Engineer: The target is riboflavin kinase from the Microgenomates group: MINRWFREKVVKGDGSGKKIGFPTLNLDKQKLEGKIKEGIYACLVRYKKKVYPGVLFYGPRLVKRESHNVLEIYVIDFDKNIYGRKIEYKVKNFIRKVKNFKGTKELREEIAKDVAKTLKLLTNTKV

The starting minibinder is: MSEEEEENYRLARIFISYMRRRFRKALRAGDVEELRRALRDFREVISGVKNRRLRKELEGILREFSKVFRKVLRKRQ

Co-folded model of the target and the binder:
């Protein structure tokens, strides 16, 4: 398990997540490649000393039939355009394998479940 | 307060903001099933919260959302 902060520049994506209500940050995968299996993960994102929960996608975009992996993070409750800026992220729990969806509704519903599971995992306190 | 406790409190604030936005969007859309899903997801997150003060705050918000949801269900009948 990798337990470290990675620092990456946010690059421009195609905006498809924004259209379904889950805009993502697109990041270079090189530092992460070979260290985790493809899938959806809970993660933490740090930007300007603030930490946010995030849903991390690492894998091929099956709908687009792409063969190479991409790295995207939906930062929960984060409504800032930070293209070209740097963020840090830390990979946490594995949530599920990458899936192909029949339509936008199914995709939105699955991402909403990913968000709920992420928040549950990250707010689990050890009192 | 420990660093871990402070982080959990920050994450809970973000969760509340997210759930309020999700609930309002579903309400504006008249999407009863999304309202139901949002309430279910809220309960799931609360079930993992051990801090008594934080859990009480989250339960209060859940009760507010539940009251609104019940009004929506009554209008459908």
């Amino acid at each position: 398990m990798i337990n470290r902060w990675f620092r990456e520049k946010v690059v421009k994506g195609d905006g498809s997540g924004k259209k379904i209500g889950f805009p993502t940050l697109n990041l270079d995968k090189q530092k992460l490649e070979g260290k985790i299996k493809e899938g959806i993960y809970a993660c933490l994102v740090r930007y300007k000393k603030k930490v946010y929960p995030g849903v991390l996608f690492y894998g091929p975009r099956l709908v687009k039939r792409e063969s190479h992996n991409v790295l995207e993070i939906y930062v929960i409750d984060f409504d800032k355009n930070i293209y070209g800026r740097k963020i840090e992220y830390k990979v946490k729990n594995f949530i599920r394998k990458v899936k192909n969806f029949k339509g936008t509704k199914e995709l939105r519903e699955e991402i909403a479940k990913d968000v709920a599971k992420t928040l549950k995992l990250l707010t689990n306190t050890k009192v | 307060m420990s660093e871990e406790e402070e982080e959990n409190y920050r994450l809970a604030r973000i969760f509340i903001s997210y759930m309020r936005r999700r609930f309002r969007k579903a309400l504006r859309a008249g999407d009863v099933e999304e309202l139901r899903r949002a309430l279910r997801d809220f309960r799931e997150v609360i079930s993992g919260v051990k801090n008594r003060r934080l859990r009480k705050e989250l339960e209060g918000i859940l009760r507010e959302f539940s009251k609104v949801f019940r009004k929506v269900l009554r209008k459908r009948q």

Analyst: Every structure and binding outcome here is a prediction, with no experimental measurement behind it.

Engineer: Up, down or flat: how does E44Y in the binder affect binding?

Analyst: Up, by a large predicted margin. Glu44, on the binder's second helix, forms a salt bridge with the target's Lys120. Tyr44 instead lies against Ala116, Lys117 and Lys120 on a target helix, and binder Ser47 gains a hydrogen bond to Lys120. The ring probably suits the alanine and the lysines' hydrocarbon stems. This mutant becomes the parent.

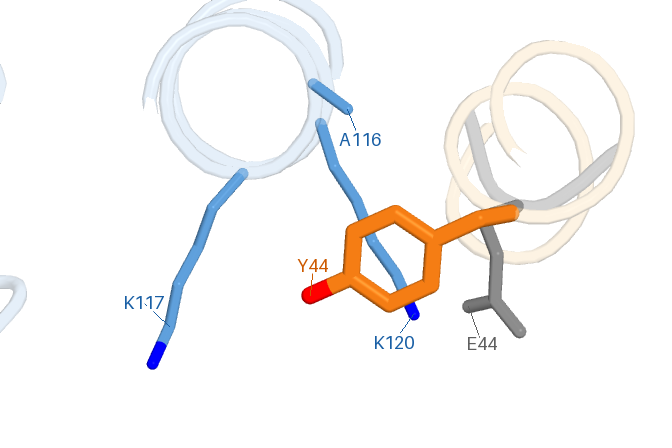
E44Y beside Ala116, Lys117 and Lys120, with the old side chain gray, the new one orange and target residues blue. Throughout, dashed lines are the polar contacts of just the one model drawn; the text counts only contacts that most of the models share.

Engineer: Is N8E affinity-enhancing, affinity-reducing or neutral?

Analyst: Neutral, as modelled. Asn8, on the first helix, only grazes the target's Val127, and Glu8 only grazes Thr123. Binder Glu4 stops resting against target Lys126, at no apparent cost. The parent stays.

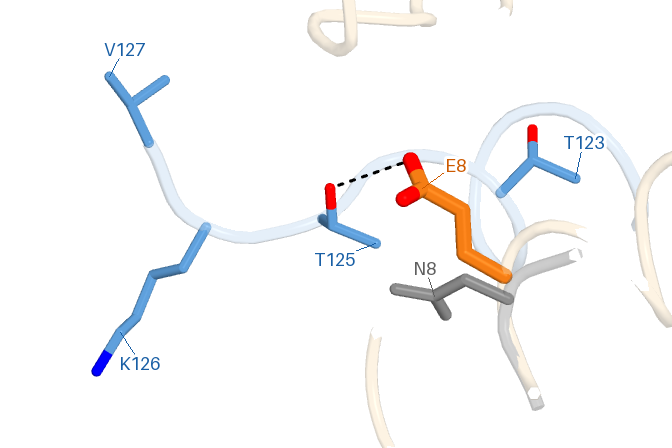
N8E with target Thr123, Thr125, Lys126 and Val127.

Engineer: How does G48Q change affinity?

Analyst: It probably lowers it sharply. Gly48, on the second helix, makes a backbone hydrogen bond with the target's Asn124. The glutamine mutant has no reliably predicted placement, so its contacts are unknown. A side chain may not fit where the chains come so close. It is dropped.

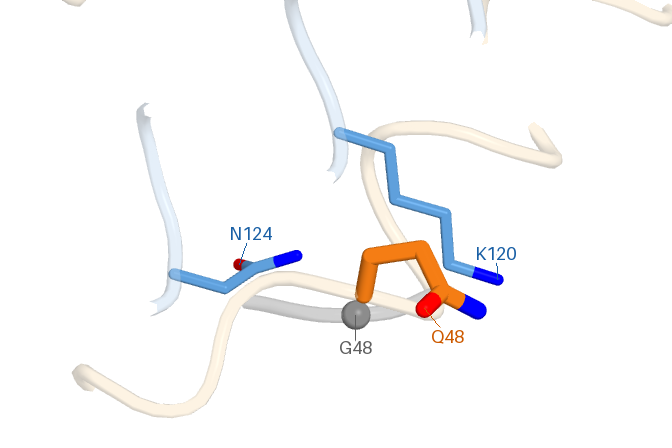
G48Q laid onto the parent's pose, near target Lys120 and Asn124.

Engineer: Tell me whether I14V with Y18W affects binding.

Analyst: It seems to: predicted binding weakens greatly. On the first helix, Ile14 touches the target's Tyr52, Pro53 and Ile76, and the shorter valine loses Tyr52. Trp18 keeps the tyrosine's contacts with target Ile76 and Val115 and adds a hydrogen bond to Tyr74. Lost packing or a bulkier ring could be responsible. Neither replacement is kept.

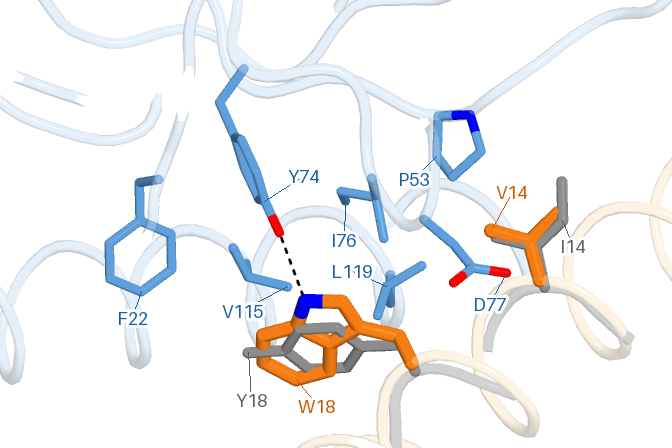
Y18W and I14V with target Pro53, Tyr74, Ile76 and Val115.

Engineer: Up, down or flat for Y18F plus G48Y?

Analyst: Far down in the prediction, with no trustworthy arrangement of the complex. Position 18, beside target Ile76 and Val115, loses its hydroxyl, while a large ring replaces the glycine next to Asn124. The G48Q result makes me suspect position 48, though Y18F is untested alone. The parent stands.

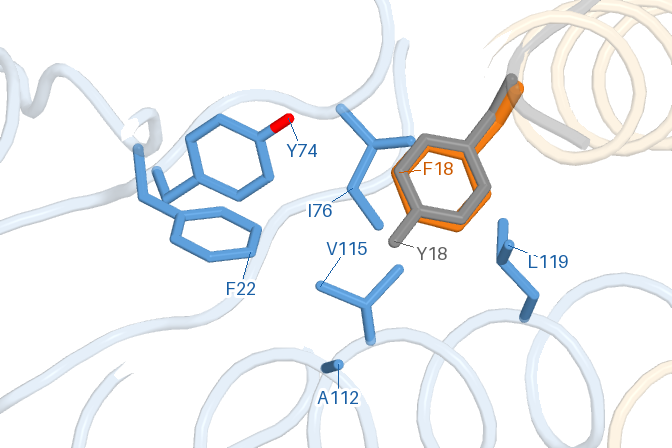
Y18F near target Phe22, Tyr74, Ile76 and Val115.

Engineer: How would you classify L11N with R22L, both on the first helix?

Analyst: Strongly affinity-reducing, by prediction. Leu11 rests on the target's Pro53. Asn11 retains that, reaches Leu122 and hydrogen-bonds to its backbone. Arg22 brushes target Ala112, whereas Leu22 has no lasting contact. Elsewhere, binder Glu7 pairs with target Lys92 and binder Asn8 meets Thr123 and Asn124, but binder Arg37 loses its packing with Glu109. Putting a polar amide among nonpolar groups may be costly, although the replacements cannot be judged separately. Both are discarded.

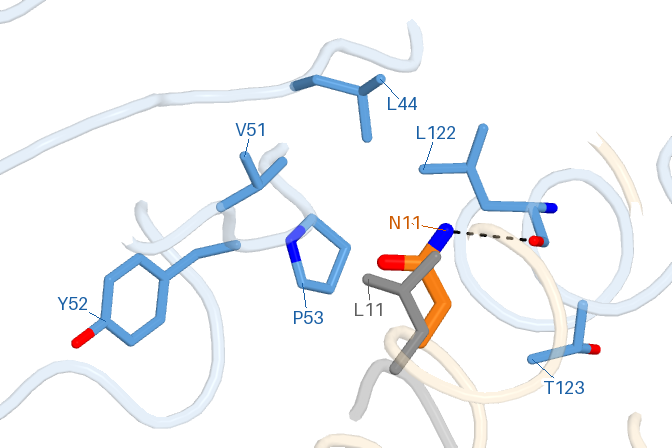
L11N among target Leu44, Tyr52, Pro53 and Leu122.

Engineer: What does F42S do to affinity?

Analyst: It probably leaves it unchanged. Position 42 is on the second helix, and neither phenylalanine nor the small, polar serine consistently touches the target. The parent remains.

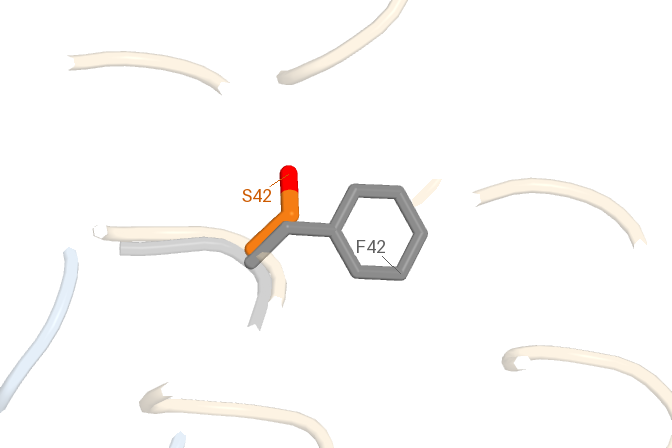
F42S, with no target residue close enough to draw.

Engineer: Does F42M affect binding?

Analyst: It seems to: predicted binding improves. Met42 makes no lasting target contact either, so the contacts don't explain this. Flexible methionine might settle better within the binder, but that is speculation. This mutant is the new parent.

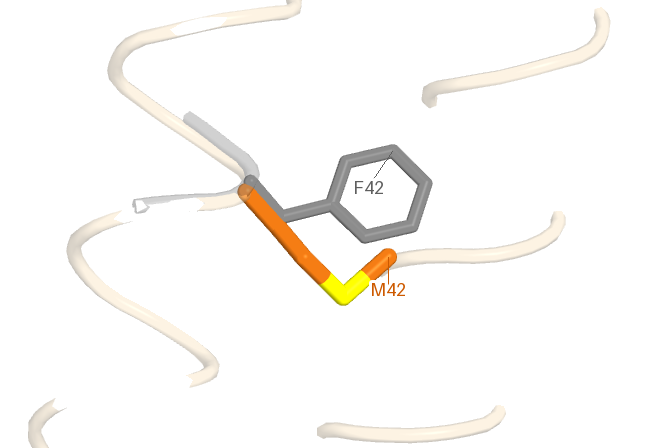
F42M, with no target residue within drawing range.

Engineer: Does Y44D send binding up, down or leave it flat?

Analyst: Down, steeply, in the model. Tyr44 covers the target's Ala116, Lys117 and Lys120, while the short aspartate reaches only Lys120. A hydrogen bond from binder Asn8 to target Thr125 also disappears. Since tyrosine outperforms glutamate too, coverage appears more valuable here than negative charge. Tyr44 stays.

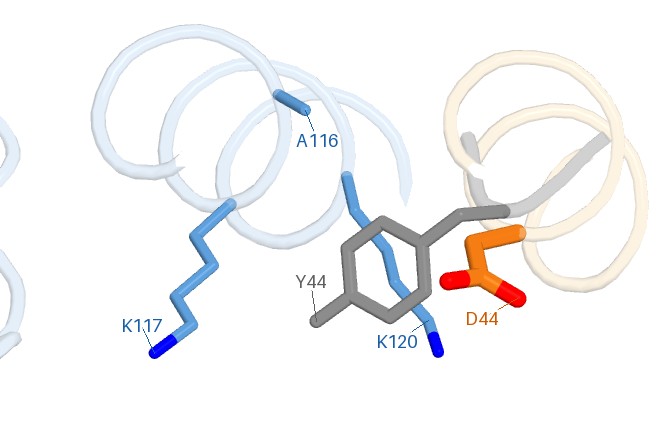
Y44D beside target Ala116, Lys117 and Lys120.

Engineer: Enhancing, reducing or neutral: I14F?

Analyst: Predicted neutral. Phe14 meets the same target residues as isoleucine: Tyr52, Pro53, Ile76 and Asp77. Binder Glu7 gains contact with target Leu44 and salt bridges to Lys90 and Lys92. Meanwhile, binder Asn8 and Ser17 lose hydrogen bonds to Thr125 and Asp77, respectively, and binder Leu11 leaves Pro53. These shifts may cancel. The parent keeps Ile14.

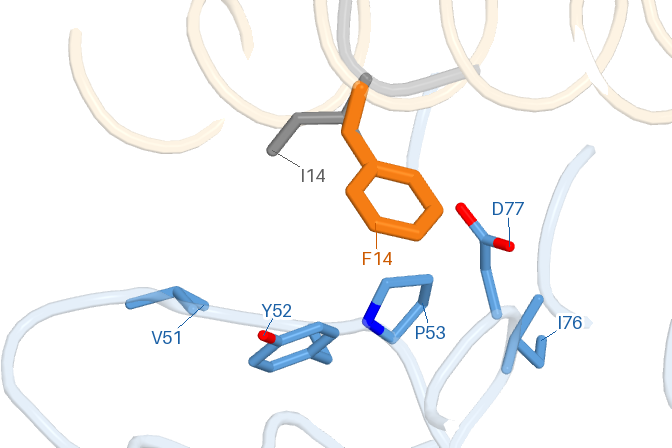
I14F with the old binder laid onto the new pose, beside target Tyr52, Pro53, Ile76 and Asp77.

Engineer: How does R21D change affinity?

Analyst: It probably makes little difference. Arg21, on the first helix, forms a salt bridge with Asp77 in a target loop. Asp21 has no steady partner, and binder Leu11 loses touch with target Leu122. The bridge looks dispensable, perhaps because water competes for the charges. The parent is unchanged.

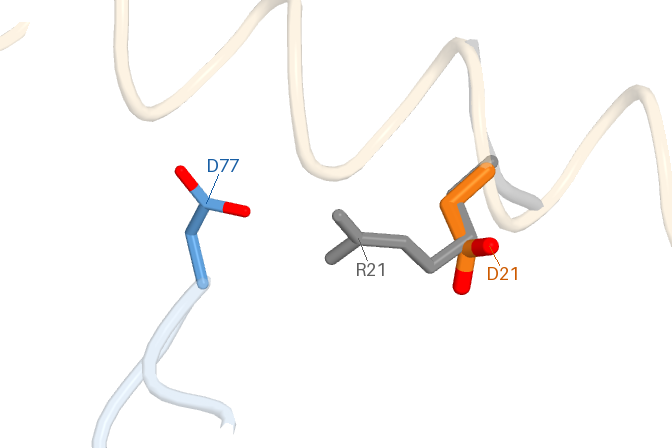
R21D near target Asp77.

Engineer: Tell me whether R10K matters for binding.

Analyst: It doesn't appear to in the prediction. Arg10, on the first helix, just skims the target's Val51. Lysine loses that faint contact but remains long and positively charged. Arg10 is retained.

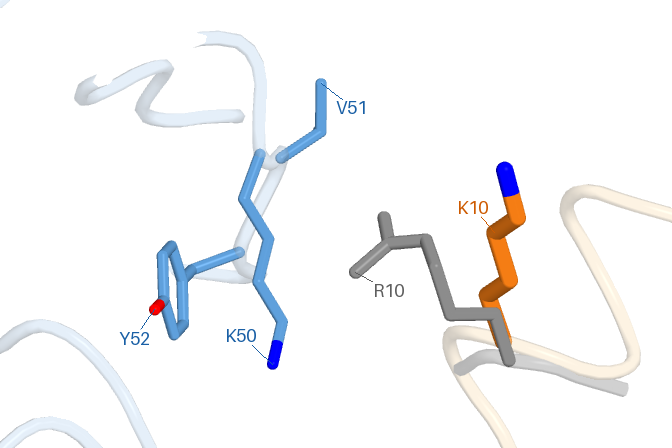
R10K near target Lys50, Val51 and Tyr52.

Engineer: And R10I: up, down or flat?

Analyst: Down, as computed. Isoleucine skims target Val51 much as arginine does, and binder Leu11 gains contact with target Leu44, so the contacts offer no clear reason. Given the lysine result, this peripheral position may prefer a long, charged residue to a branched, greasy one. The mutant is set aside.

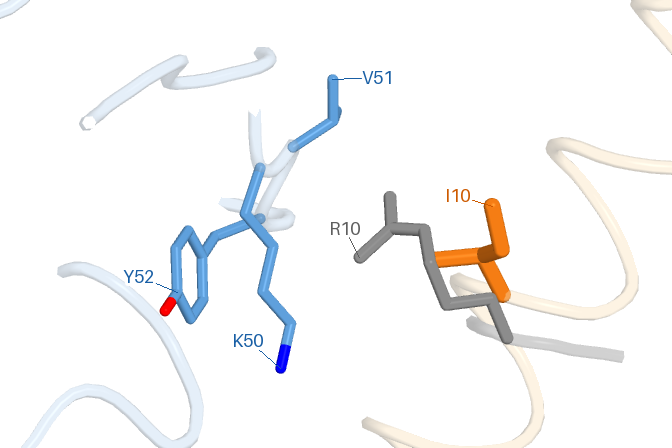
R10I near target Lys50, Val51 and Tyr52.

Engineer: Which class does R21E with V45I fall into?

Analyst: Affinity-reducing, with a large predicted loss. Glu21 gives up the salt bridge to target Asp77. On the second helix, Ile45 touches target Ala116, Leu119 and Lys120, just as valine does. Binder Arg10 gains contact with Lys50, and binder Asn8 loses its bond to Thr125. Because R21D is tolerated, I suspect crowding by the larger isoleucine, but V45I is never tried alone. Neither carries forward.

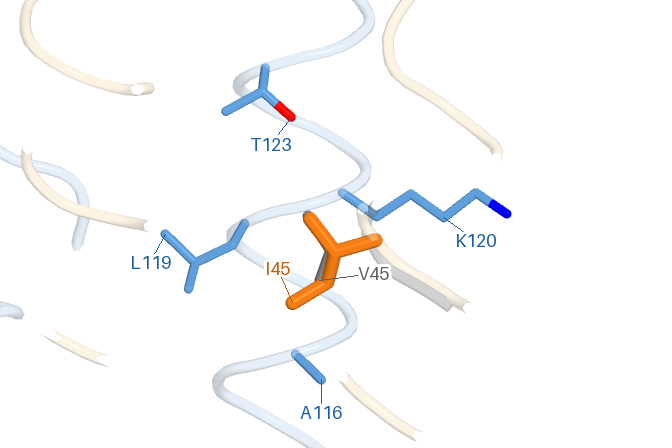
V45I against target Ala116, Leu119, Lys120 and Thr123.

Engineer: How do N8Q and F15Y together change affinity?

Analyst: They probably raise it. Asn8 hydrogen-bonds to the target's Thr125. The longer Gln8 bonds to both its side chain and backbone, and leans on Thr123. Further along the first helix, Phe15 touches target Leu119, while Tyr15 also reaches Val115. Binder Leu11 adds contacts with Leu44 and Tyr52, though binder Val45 loses Lys120. Broader packing may explain the gain, and the pair enters the parent.

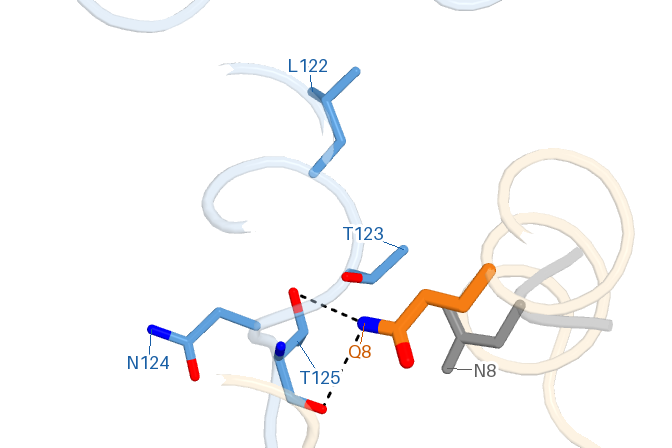
N8Q beside target Thr123, Asn124 and Thr125.

Engineer: Does Q8A affect binding?

Analyst: It doesn't appear to, as modelled. Alanine loses glutamine's hydrogen bonds and only brushes target Thr123 and Thr125, while binder Leu11 picks up target Val51. Those bonds therefore seem optional, which hints that Tyr15 supplies the previous gain without proving it. The parent keeps Gln8.

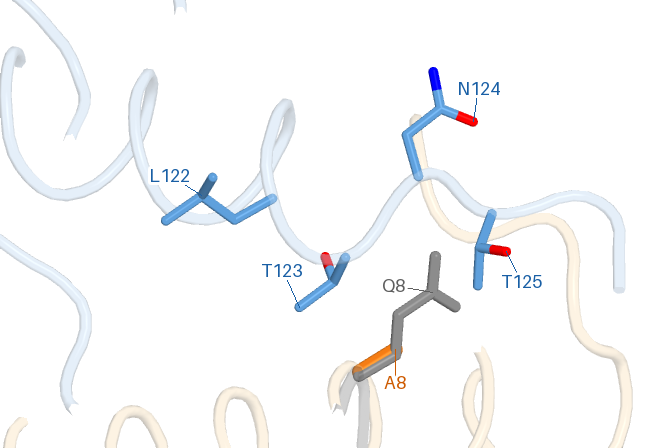
Q8A beside target Thr123, Asn124 and Thr125.

Engineer: Up, down or flat for S17Y with D41F?

Analyst: Down heavily, by prediction. In the parent, Ser17 on the first helix hydrogen-bonds to target Asp77, and Asp41 on the second sits against target Ala116. The mutant yields no dependable pose. Either ring could be too large for the space a small polar residue occupies. Both are left out.

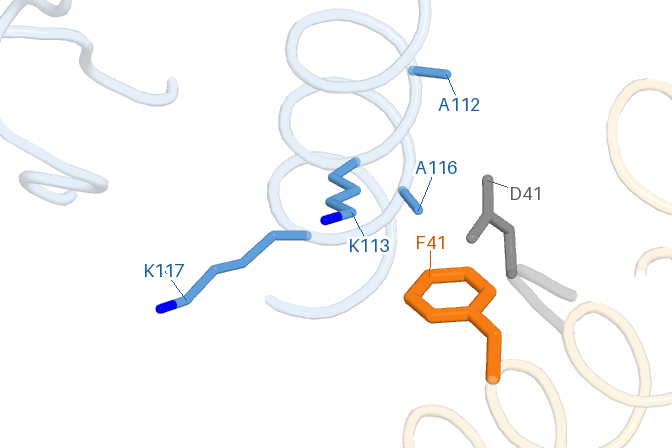
D41F near target Ala112, Lys113, Ala116 and Lys117.

Engineer: How do you classify G48W?

Analyst: Markedly affinity-reducing in the model. Gly48 lightly touches the target's Lys120, Thr123 and Asn124. Trp48 presses on Lys120, and neighbouring binder Ser47 loses its hydrogen bond to that lysine. As with glutamine and tyrosine, the likely trouble is bulk at a close approach. Glycine stays.

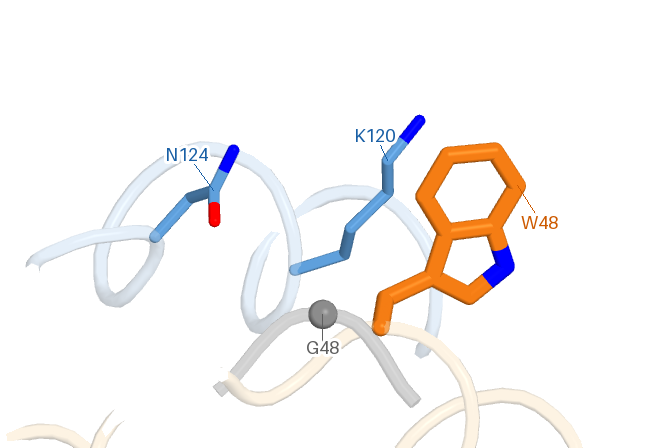
G48W beside target Lys120 and Asn124.

Engineer: Which design is best overall?

Analyst: The one carrying N8Q, F15Y, F42M and E44Y. It has a confidently modelled interface and is predicted to bind far better than the start. Its sequence is: MSEEEEEQYRLARIYISYMRRRFRKALRAGDVEELRRALRDMRYVISGVKNRRLRKELEGILREFSKVFRKVLRKRQ

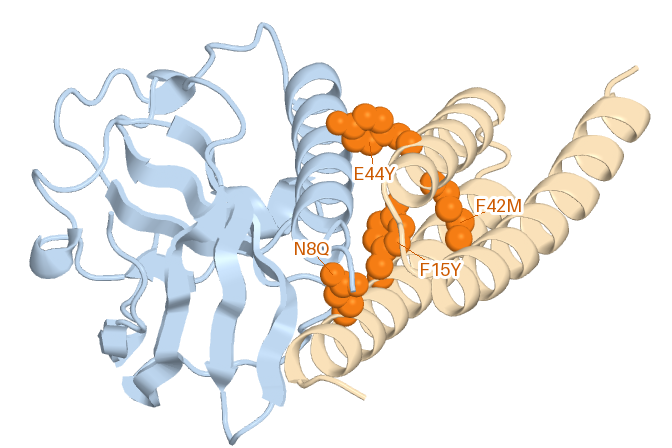
The final complex, with the target pale blue, the binder pale orange and side chains that differ from the start as orange spheres.

Engineer: What does this target want from a binder?

Analyst: The predictions favor broad hydrophobic and aromatic packing from two helices. On the first, binder Leu11 and Ile14 cover the patch around target Tyr52 and Pro53, with phenylalanine also tolerated at 14. Binder Tyr15 lies on target Val115 and Leu119, and Tyr18 on Ile76 and Val115. On the second, the clearest preference is for tyrosine at 44, spread across target Ala116, Lys117 and Lys120, with compact Val45 beside it and glycine at 48. Methionine is favored at 42, away from the target.

Some polar contacts look negotiable, including binder Gln8 with target Thr125 and binder Arg21 with Asp77. The bridge from binder Arg37 to target Glu109 is present but never directly tested.

The predictions argue against bulk at binder position 48, acidic residues at 44 and isoleucine at 10. More tentatively, since these appear only in pairs, they discourage a polar residue at 11, valine at 14, tryptophan at 18, isoleucine at 45 and large rings at 17 or 41.